# Fitting an antibody Fv to the helical face of ribosomal protein L29

The surface this antibody covers is built from helices. Small glycine and alanine residues lie among leucine, methionine and tyrosine side chains, alongside charged groups that include several arginines. It belongs to 50S ribosomal protein L29 from the TACK group of archaea.

Target sequence: MSSDDILEEIGDELTPEQRFELTTRVPKEFEKKFLEQKLAELGTKAYELHKSGRLHEEAEIRRRMEQIRQVLRRLSQ

Starting Fv: VH: DVQLVESGGGLVQPGGSRKLSCAASGFTFSSYSMHWVRQAPEMGLEWVAYINYDGSSKYYGDTVKGRFTISRDNPKNTLFLQMTSLRSEDTAMYYCARNNGSGSAIPAALDYWGQGTSVTVSS VL: NIMLTQSPSSLAVSAGERVTMSCKSTQSGDDSADVDDFMAWYQQKPGQSPKLLIYWEFLRYSGVPDRFTGSGSGTDFTLTINSVQPEDLAVYYCHQFFGPHTFGGGTKLEIK

Folding the sequences together gives this model.
Amino acid sequence: MSSDDILEEIGDELTPEQRFELTTRVPKEFEKKFLEQKLAELGTKAYELHKSGRLHEEAEIRRRMEQIRQVLRRLSQ
Amino acid sequence: DVQLVESGGGLVQPGGSRKLSCAASGFTFSSYSMHWVRQAPEMGLEWVAYINYDGSSKYYGDTVKGRFTISRDNPKNTLFLQMTSLRSEDTAMYYCARNNGSGSAIPAALDYWGQGTSVTVSS
Amino acid sequence: NIMLTQSPSSLAVSAGERVTMSCKSTQSGDDSADVDDFMAWYQQKPGQSPKLLIYWEFLRYSGVPDRFTGSGSGTDFTLTINSVQPEDLAVYYCHQFFGPHTFGGGTKLEIK
């Protein structure tokens, strides 16, 4: 899986710095580190939405997390 | 190599106090949130406390809330657990553990654990 | 709080066999016991501290052999060891990290 594929799937969930690092040159290990950090950030947001009872928004976040998890699975192959 | 080394355990009387330390090396300690987890033979693993990478957020398990305080000294790469009002059920091996992934994330697995330090609360 | 129930509490198998162990989550009062994305598994060998095997339900941590696989959905999660090796003798713990962290009671794996 390439940096272009990652940007296409989840680019709007990344910071400008993260997007810049992916567009310039990203070793496989560096891509995994960024995606794992994004998972943790989205996980925190999902928990906060869950606590506030905003379940539809939580489900949207969990779907984005699933996309990131599948990218991480392919990078680990 | 990531390394976490706990110290400060020992025998303590009920009602007593003890401060545990965890020395970190091999990674940028100030970028990682940290945990204490304990293990007693009858209870298995029990999460004790969490502290955010910069110390700005702290969370505790219900069984220790109000009695234990987690803290960190980032310049010295050291994590602490101040325990007070100790009870026999606090007898356990105490591990420090690192959040998988850097930053302020609260939900995370624990990718490195120390060897533990034993606390025994007994008369 | 989210409770994790592991089963079986112990099992013994021959080397080379496939092992599956279960972790089920429950939460008081609603369907919010769904910790699907927020599950990890640890291996604790005798006399050692726990080691991370699986996180985010199915991702293998660096250096973990591919005979270890995690799966599940909703409230039911499994750890599978496809061909058990003698060095896999350990207690295995599940861990949910959605909100307050909790651990399962462990499954002890012995090799006949």

Every structure and binding effect described here is computed, and none has been measured. Numbering is sequential along each chain rather than following an antibody scheme. Antibody residues carry the prefix VH or VL, and residues without one belong to the target.

At the start, VL makes most of the contacts, reaching from Glu36 and Leu72 to Tyr47 and His50, while VH meets Gly43 and Thr44 through CDR-H3. Each round applies one or two swaps to the incumbent, the best design so far, and is judged against it.

## VH P107F + VL F38L

VH Pro107 in CDR-H3 rests on Gly43 and Thr44, and VL Phe38 in CDR-L1 lies against Gly43, Arg62 and Met65. Might phenylalanine and leucine in their places be expected to bind more poorly?

Yes, poorer binding is expected, and the starting design stays. VH Phe107 meets Tyr47 instead of its former partners, and VL Leu38 keeps only Met65. Both positions lose Gly43, which may outweigh contacts gained elsewhere, though neither swap can be blamed alone.

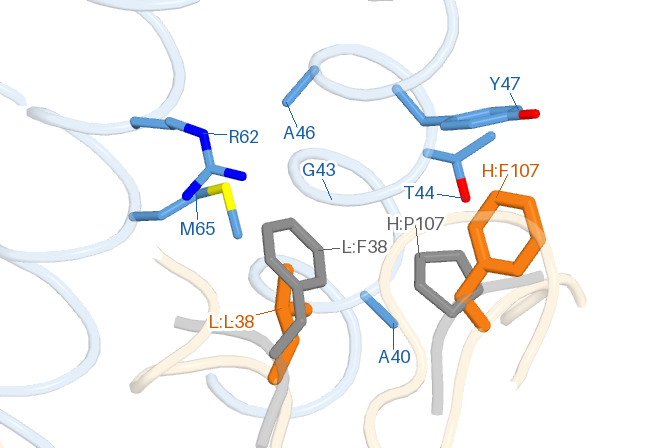
VH P107F + VL F38L near Gly43, Tyr47 and Met65, with old side chains in gray, new ones in orange and target residues in blue. Here and below, any dashes link polar atoms that lie close in one sampled model; the text counts only contacts that most of the models share.

## VL F98L

The ring of VL Phe98 in CDR-L3 sits against Ala46, Tyr47 and His50. Is a leucine variant worth synthesizing if the goal is tighter binding?

No, it is predicted to bind far worse, so the incumbent stands. The variant cannot be placed reliably on the target, leaving no new contacts to inspect. Leucine is also hydrophobic, so the site probably depends on the size or flatness of the ring.

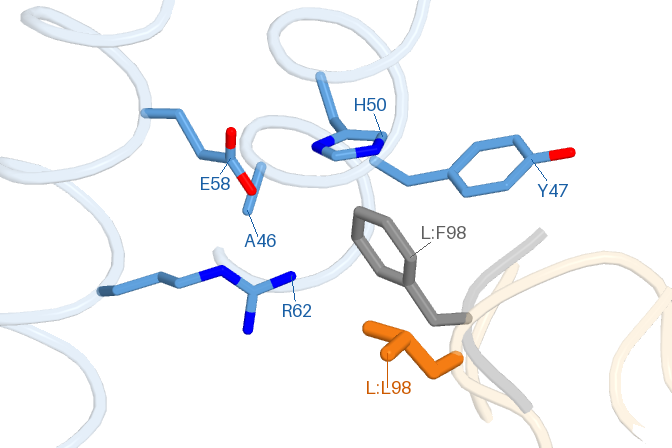
VL F98L with Ala46, Tyr47 and His50.

## VL D37H + F38H

In CDR-L1, VL Asp37 forms a salt bridge with Arg69, touches Met65 and sits near the like-charged Glu66. VL Phe38 covers Gly43, Arg62 and Met65. Is histidine at both positions enhancing, neutral or detrimental?

Strongly detrimental, by prediction, and the pair is dropped. No trustworthy bound arrangement emerges. A smaller, more polar ring may suit Met65 poorly, but the two swaps cannot be separated.

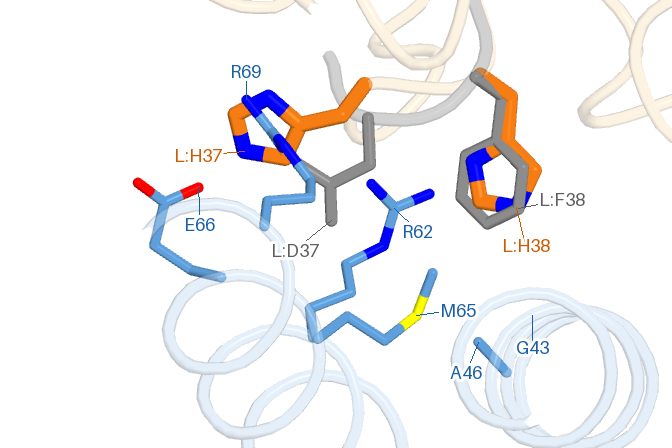
VL D37H + F38H, laid onto the earlier design's pose, beside Gly43, Arg62, Met65 and Arg69.

## VL F98Y

Tyrosine adds only a hydroxyl to VL Phe98, the ring that meets Ala46, Tyr47 and His50. What is the call: keep, cut or indifferent?

Cut; predicted binding worsens greatly. Again there is no dependable pose. One plausible reading is that the site has no room for the hydroxyl, or no partner to repay the cost of burying it.

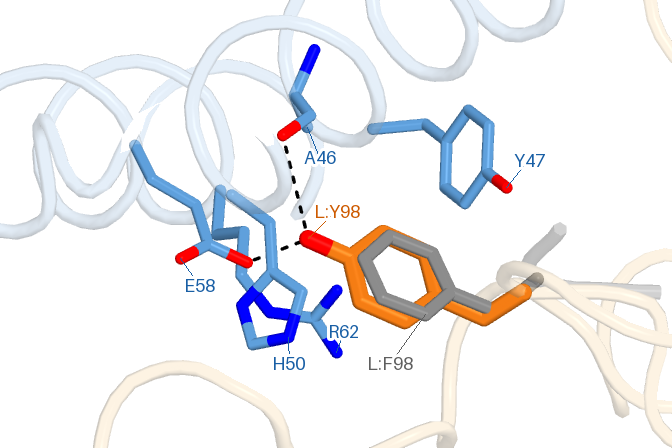
VL F98Y among Ala46, Tyr47, His50, Glu58 and Arg62.

## VH S102T + VL A33P

VH Ser102 in CDR-H3 only grazes Gln37, and VL Ala33 in CDR-L1 has no lasting contact with the target. Might threonine and proline here be expected to weaken binding?

No; the variant is predicted to bind better and becomes the incumbent. VH Thr102 still just brushes Gln37, while VL Pro33 now leans on His50. That contact, and perhaps a stiffer loop, could explain the gain, although the threonine may also contribute.

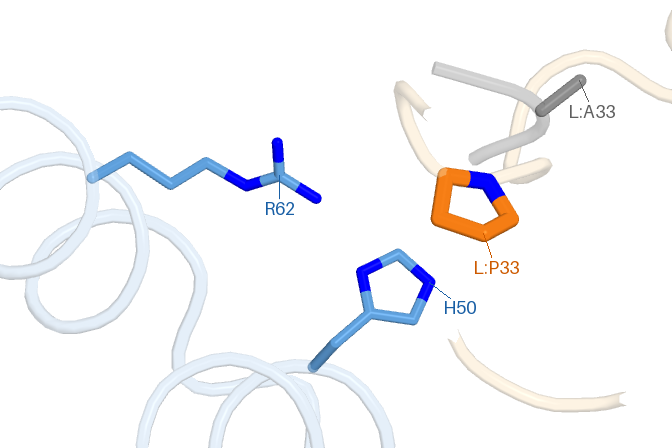
VL A33P with His50 and Arg62.

## VL D37Q + L59K

In this incumbent, VL Asp37 pairs with Arg62, touches Arg69 and remains near Glu66. VL Leu59 in CDR-L2 lies against Glu36 and Leu72. Is a variant with glutamine and lysine worth making for tighter binding?

No, its modelled binding is far worse, and it is set aside. VL Gln37 hydrogen-bonds to the Arg62 backbone, and VL Lys59 keeps both neighbours while adding a salt bridge to Glu36. The Arg62 salt bridge goes and VL Phe38 loses Gly43, but these changes do not clearly explain so large a drop.

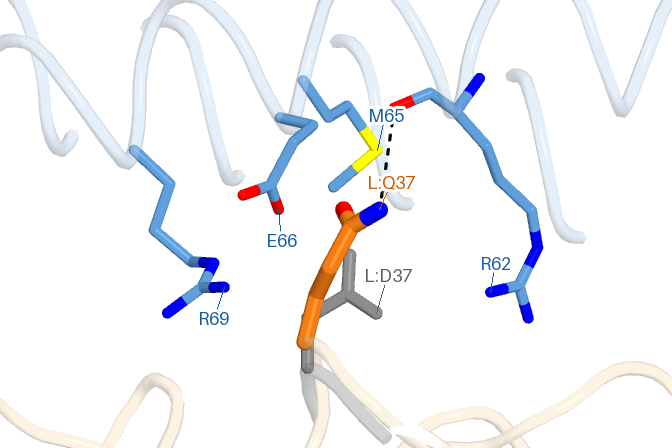
VL D37Q beside Arg62, Met65, Glu66 and Arg69.

## VH P107A

VH Pro107 still rests on Gly43 and Thr44. How would you classify the effect of alanine on affinity: enhancing, neutral or detrimental?

Enhancing, by prediction, and the swap is carried forward. VH Ala107 stays against Gly43 and gains a backbone hydrogen bond to Thr44. Unlike proline, alanine has a backbone NH to donate, so it probably allows this bond while remaining small enough for a close approach.

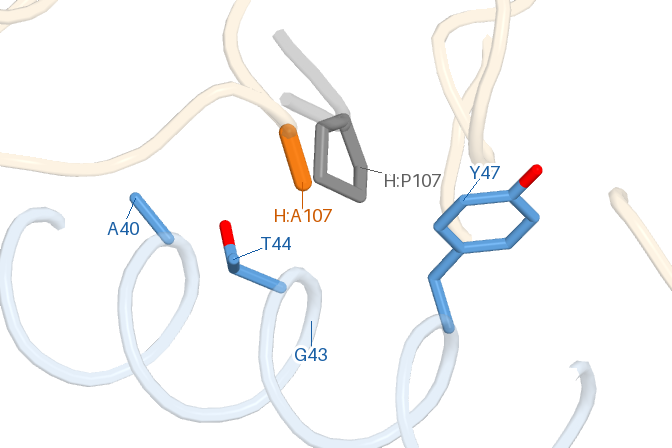
VH P107A with Ala40, Gly43, Thr44 and Tyr47.

## VL D31G + F58Y

VL Asp31 in CDR-L1 makes only glancing contact with His50, whereas VL Phe58 in CDR-L2 lies across Arg69, Leu72 and Arg73. With glycine and tyrosine in their places, is it keep, cut or indifferent?

Indifferent; computed binding is about flat, and the incumbent stays. VL Gly31 has no stable contact. VL Tyr58 hydrogen-bonds to Glu66 and Gln70 and keeps both arginines, but leaves Leu72. The new polar bonds may merely offset packing lost here and elsewhere.

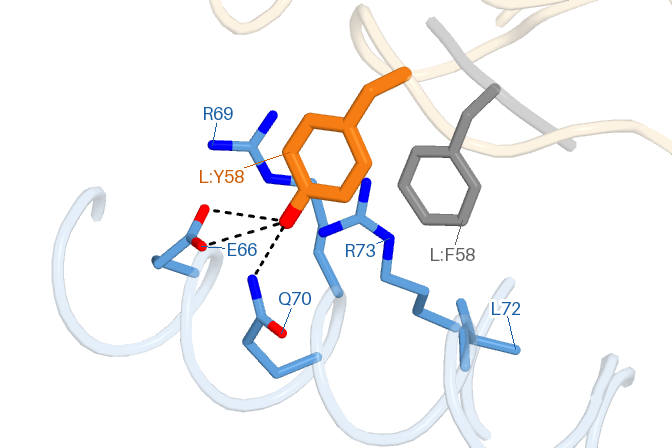
VL F58Y with Glu66, Arg69, Gln70, Leu72 and Arg73.

## VL R60E + F98G

VL Arg60 in CDR-L2 scarcely reaches Lys32, while VL Phe98 sits against Ala46, Tyr47 and His50. Should glutamate and glycine here be expected to bind more poorly?

Yes, much poorer binding is expected, so neither swap is kept. VL Glu60 has no steady partner, and VL Gly98 makes only a backbone hydrogen bond to Arg62. CDR-L2 also loses packing against Arg69 and Leu72. Given the earlier single swaps at VL position 98, the missing ring is the likelier cause.

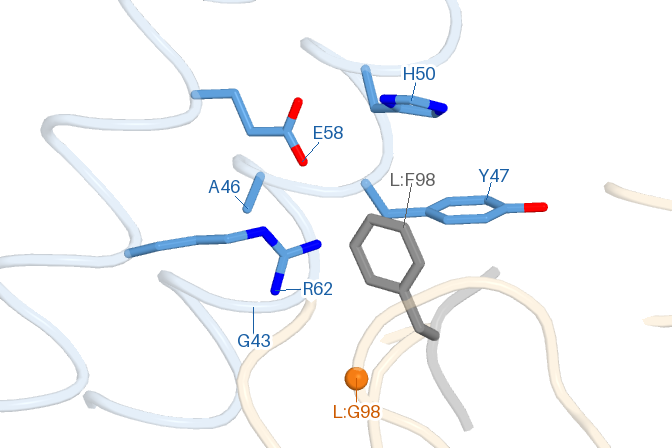
VL F98G near Ala46, Tyr47, His50 and Arg62.

## VH G101A + VL D37M

VH Gly101 in CDR-H3 makes no consistent contact. VL Asp37 now forms its salt bridge with Arg69, still close to Glu66. Would a variant with alanine and methionine be worth synthesizing?

Yes, likely so: predicted binding improves, and this becomes the incumbent. VH Ala101 lightly brushes Gln37 and Ala40, and VL Met37 has no settled contact. Around them, Arg62 gains packing from VL Phe38 and VL Phe98, and its backbone hydrogen bond shifts from VL Asp34 to VL Asp36. The benefit may come from this rearrangement or from relieving repulsion with Glu66, but neither swap is tested alone.

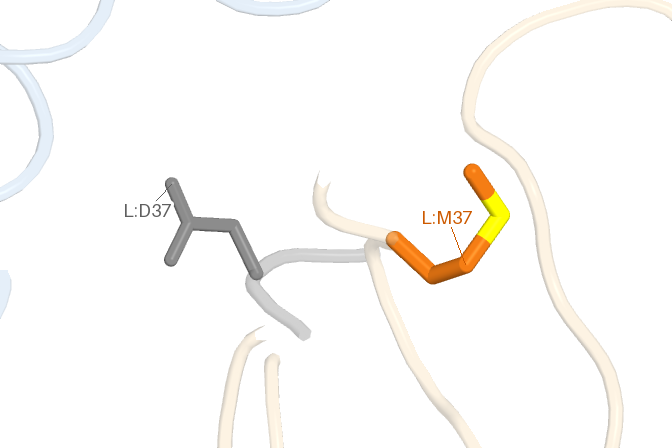
VL D37M, with the unedited binder laid onto the variant's pose and no target residue near enough to draw.

## VL V35M

VL Val35 in CDR-L1 just skims His50 and Arg62. Is the longer methionine enhancing, neutral or detrimental?

Detrimental, according to the prediction, so valine stays. VL Met35 finds no regular partner. Some neighbours gain contacts, but VL Phe38 and VL Asp36 lose Arg62, and VH Ala107 loses packing against Thr44. The swap seems to act indirectly, by shifting how the loops sit.

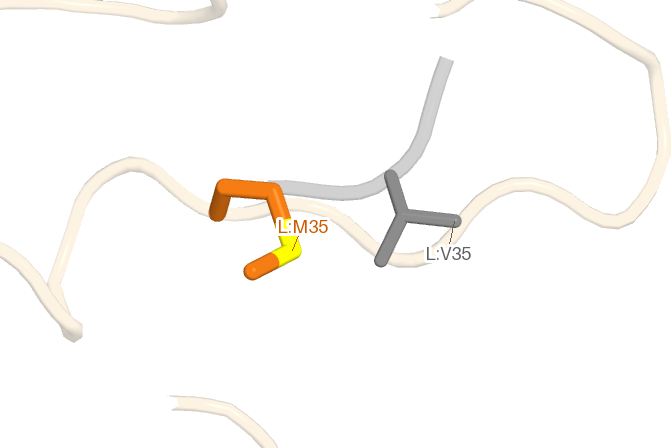
VL V35M, with the unedited binder laid onto the variant's pose and no target residue within drawing range.

## VH A105P + VL D36E

VH Ala105 in CDR-H3 touches Ala40, and VL Asp36 in CDR-L1 makes a backbone hydrogen bond to Arg62. What is your call on proline and glutamate: keep, cut or indifferent?

Indifferent; modelled binding hardly moves, and the incumbent remains. VH Pro105 meets Glu41 as well as Ala40, while VH Tyr59 loses Tyr47. VL Glu36 preserves the Arg62 bond, presumably because a backbone interaction depends little on side-chain length.

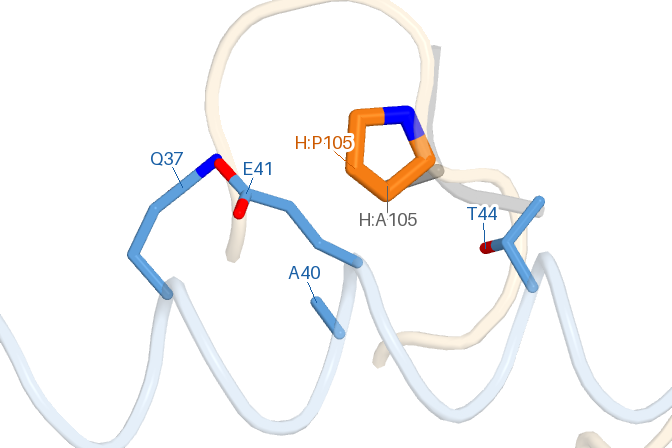
VH A105P with Gln37, Ala40, Glu41 and Thr44.

## VL F98K

VL Phe98 now contacts Arg62 along with Ala46, Tyr47 and His50. Might lysine be expected to bind more poorly?

Yes, a large loss is predicted, and the swap is discarded. VL Lys98 gives up the ring's packing and puts a positive charge near Arg62, which also loses its bond to VL Asp36. Repulsion probably adds to the damage, but uncharged replacements also fare badly, pointing to the lost fit.

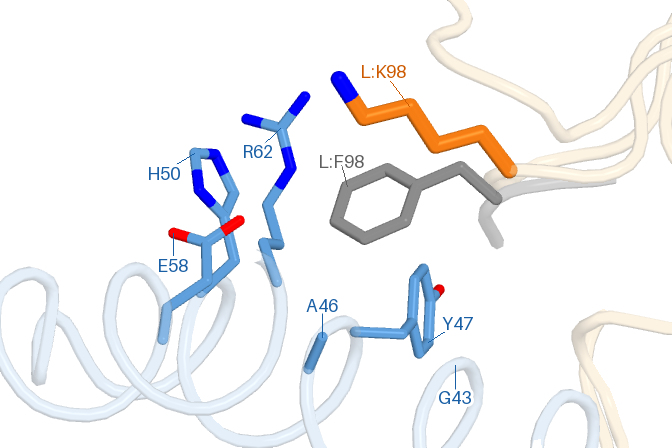
VL F98K among Ala46, Tyr47, His50, Glu58 and Arg62.

## VH Y59I + T102P

VH Tyr59 in CDR-H2 lies against Tyr47 and hydrogen-bonds to Lys51. VH Thr102 now bonds to Gln37 through both backbone and side chain. Are isoleucine and proline worth making for tighter binding?

Probably not; predicted binding looks about unchanged, and the incumbent holds. VH Ile59 loses steady contact, and VH Pro102 only grazes Gln37. The lost interactions apparently add little, perhaps because water satisfies these polar groups about as well.

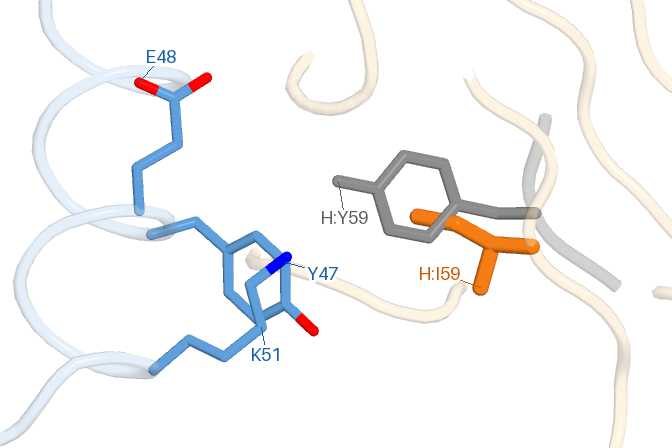
VH Y59I beside Tyr47, Glu48 and Lys51.

## VH I106V + VL W56G

VH Ile106 in CDR-H3 meets Thr44 through packing and a backbone hydrogen bond. VL Trp56 in CDR-L2 spans Leu39, Met65 and Arg69. Are valine and glycine enhancing, neutral or detrimental?

Severely detrimental to computed affinity, so the pair is rejected. VH Val106 keeps only the backbone bond, VL Gly56 hardly reaches Arg69, and VH loses further packing against Ala40, Thr44 and Tyr47. Removing the broad indole is the likelier cause, although it is not isolated.

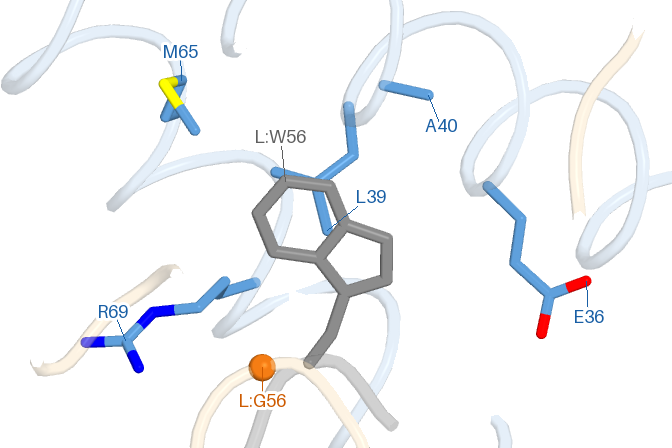
VL W56G with Leu39, Ala40, Met65 and Arg69.

## What this target wants from a binder

The best design carries VH G101A + S102T + P107A and VL A33P + D37M. It is predicted to bind far better than the start, with a confidently modelled interface.

Final Fv: VH: DVQLVESGGGLVQPGGSRKLSCAASGFTFSSYSMHWVRQAPEMGLEWVAYINYDGSSKYYGDTVKGRFTISRDNPKNTLFLQMTSLRSEDTAMYYCARNNATGSAIAAALDYWGQGTSVTVSS VL: NIMLTQSPSSLAVSAGERVTMSCKSTQSGDDSPDVDMFMAWYQQKPGQSPKLLIYWEFLRYSGVPDRFTGSGSGTDFTLTINSVQPEDLAVYYCHQFFGPHTFGGGTKLEIK

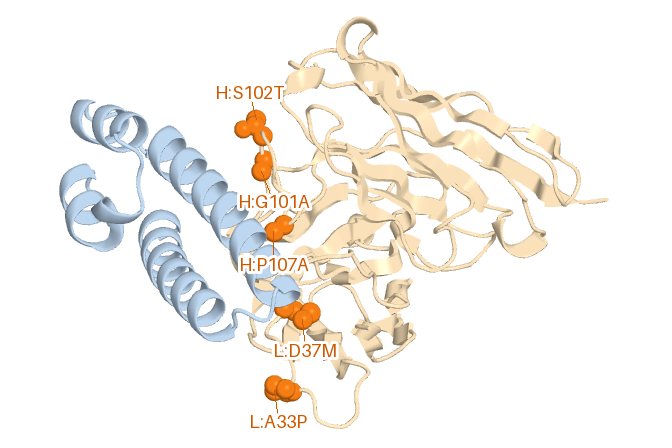
The whole final complex, with the target in pale blue, the binder in pale orange and side chains that differ from the start as orange spheres.

The predictions favor an interface carried by VL aromatic rings. The clearest case is VL Phe98, against Ala46, Tyr47, His50 and Arg62, where leucine, tyrosine and lysine each cause a large predicted loss. VL Trp56 over Leu39, Met65 and Arg69, and VL Phe38 over Gly43, Arg62 and Met65, also look worth preserving, though that evidence comes from paired swaps. Near Leu72, the favored design keeps a ring at VL position 58, where tyrosine appears tolerated, and leucine at VL position 59. VL Tyr55 and VL Glu57 supply polar links to Glu36 and Arg69 but are untested.

Over Gly43 and Thr44, the predictions favor a small residue at VH position 107 with a backbone free to hydrogen-bond. Some polar side-chain contacts look more negotiable, including the salt bridge from VL position 37 and the bonds to Gln37 and Lys51. The predictions argue against shrinking the central rings, making them polar or placing a positive charge beside Arg62.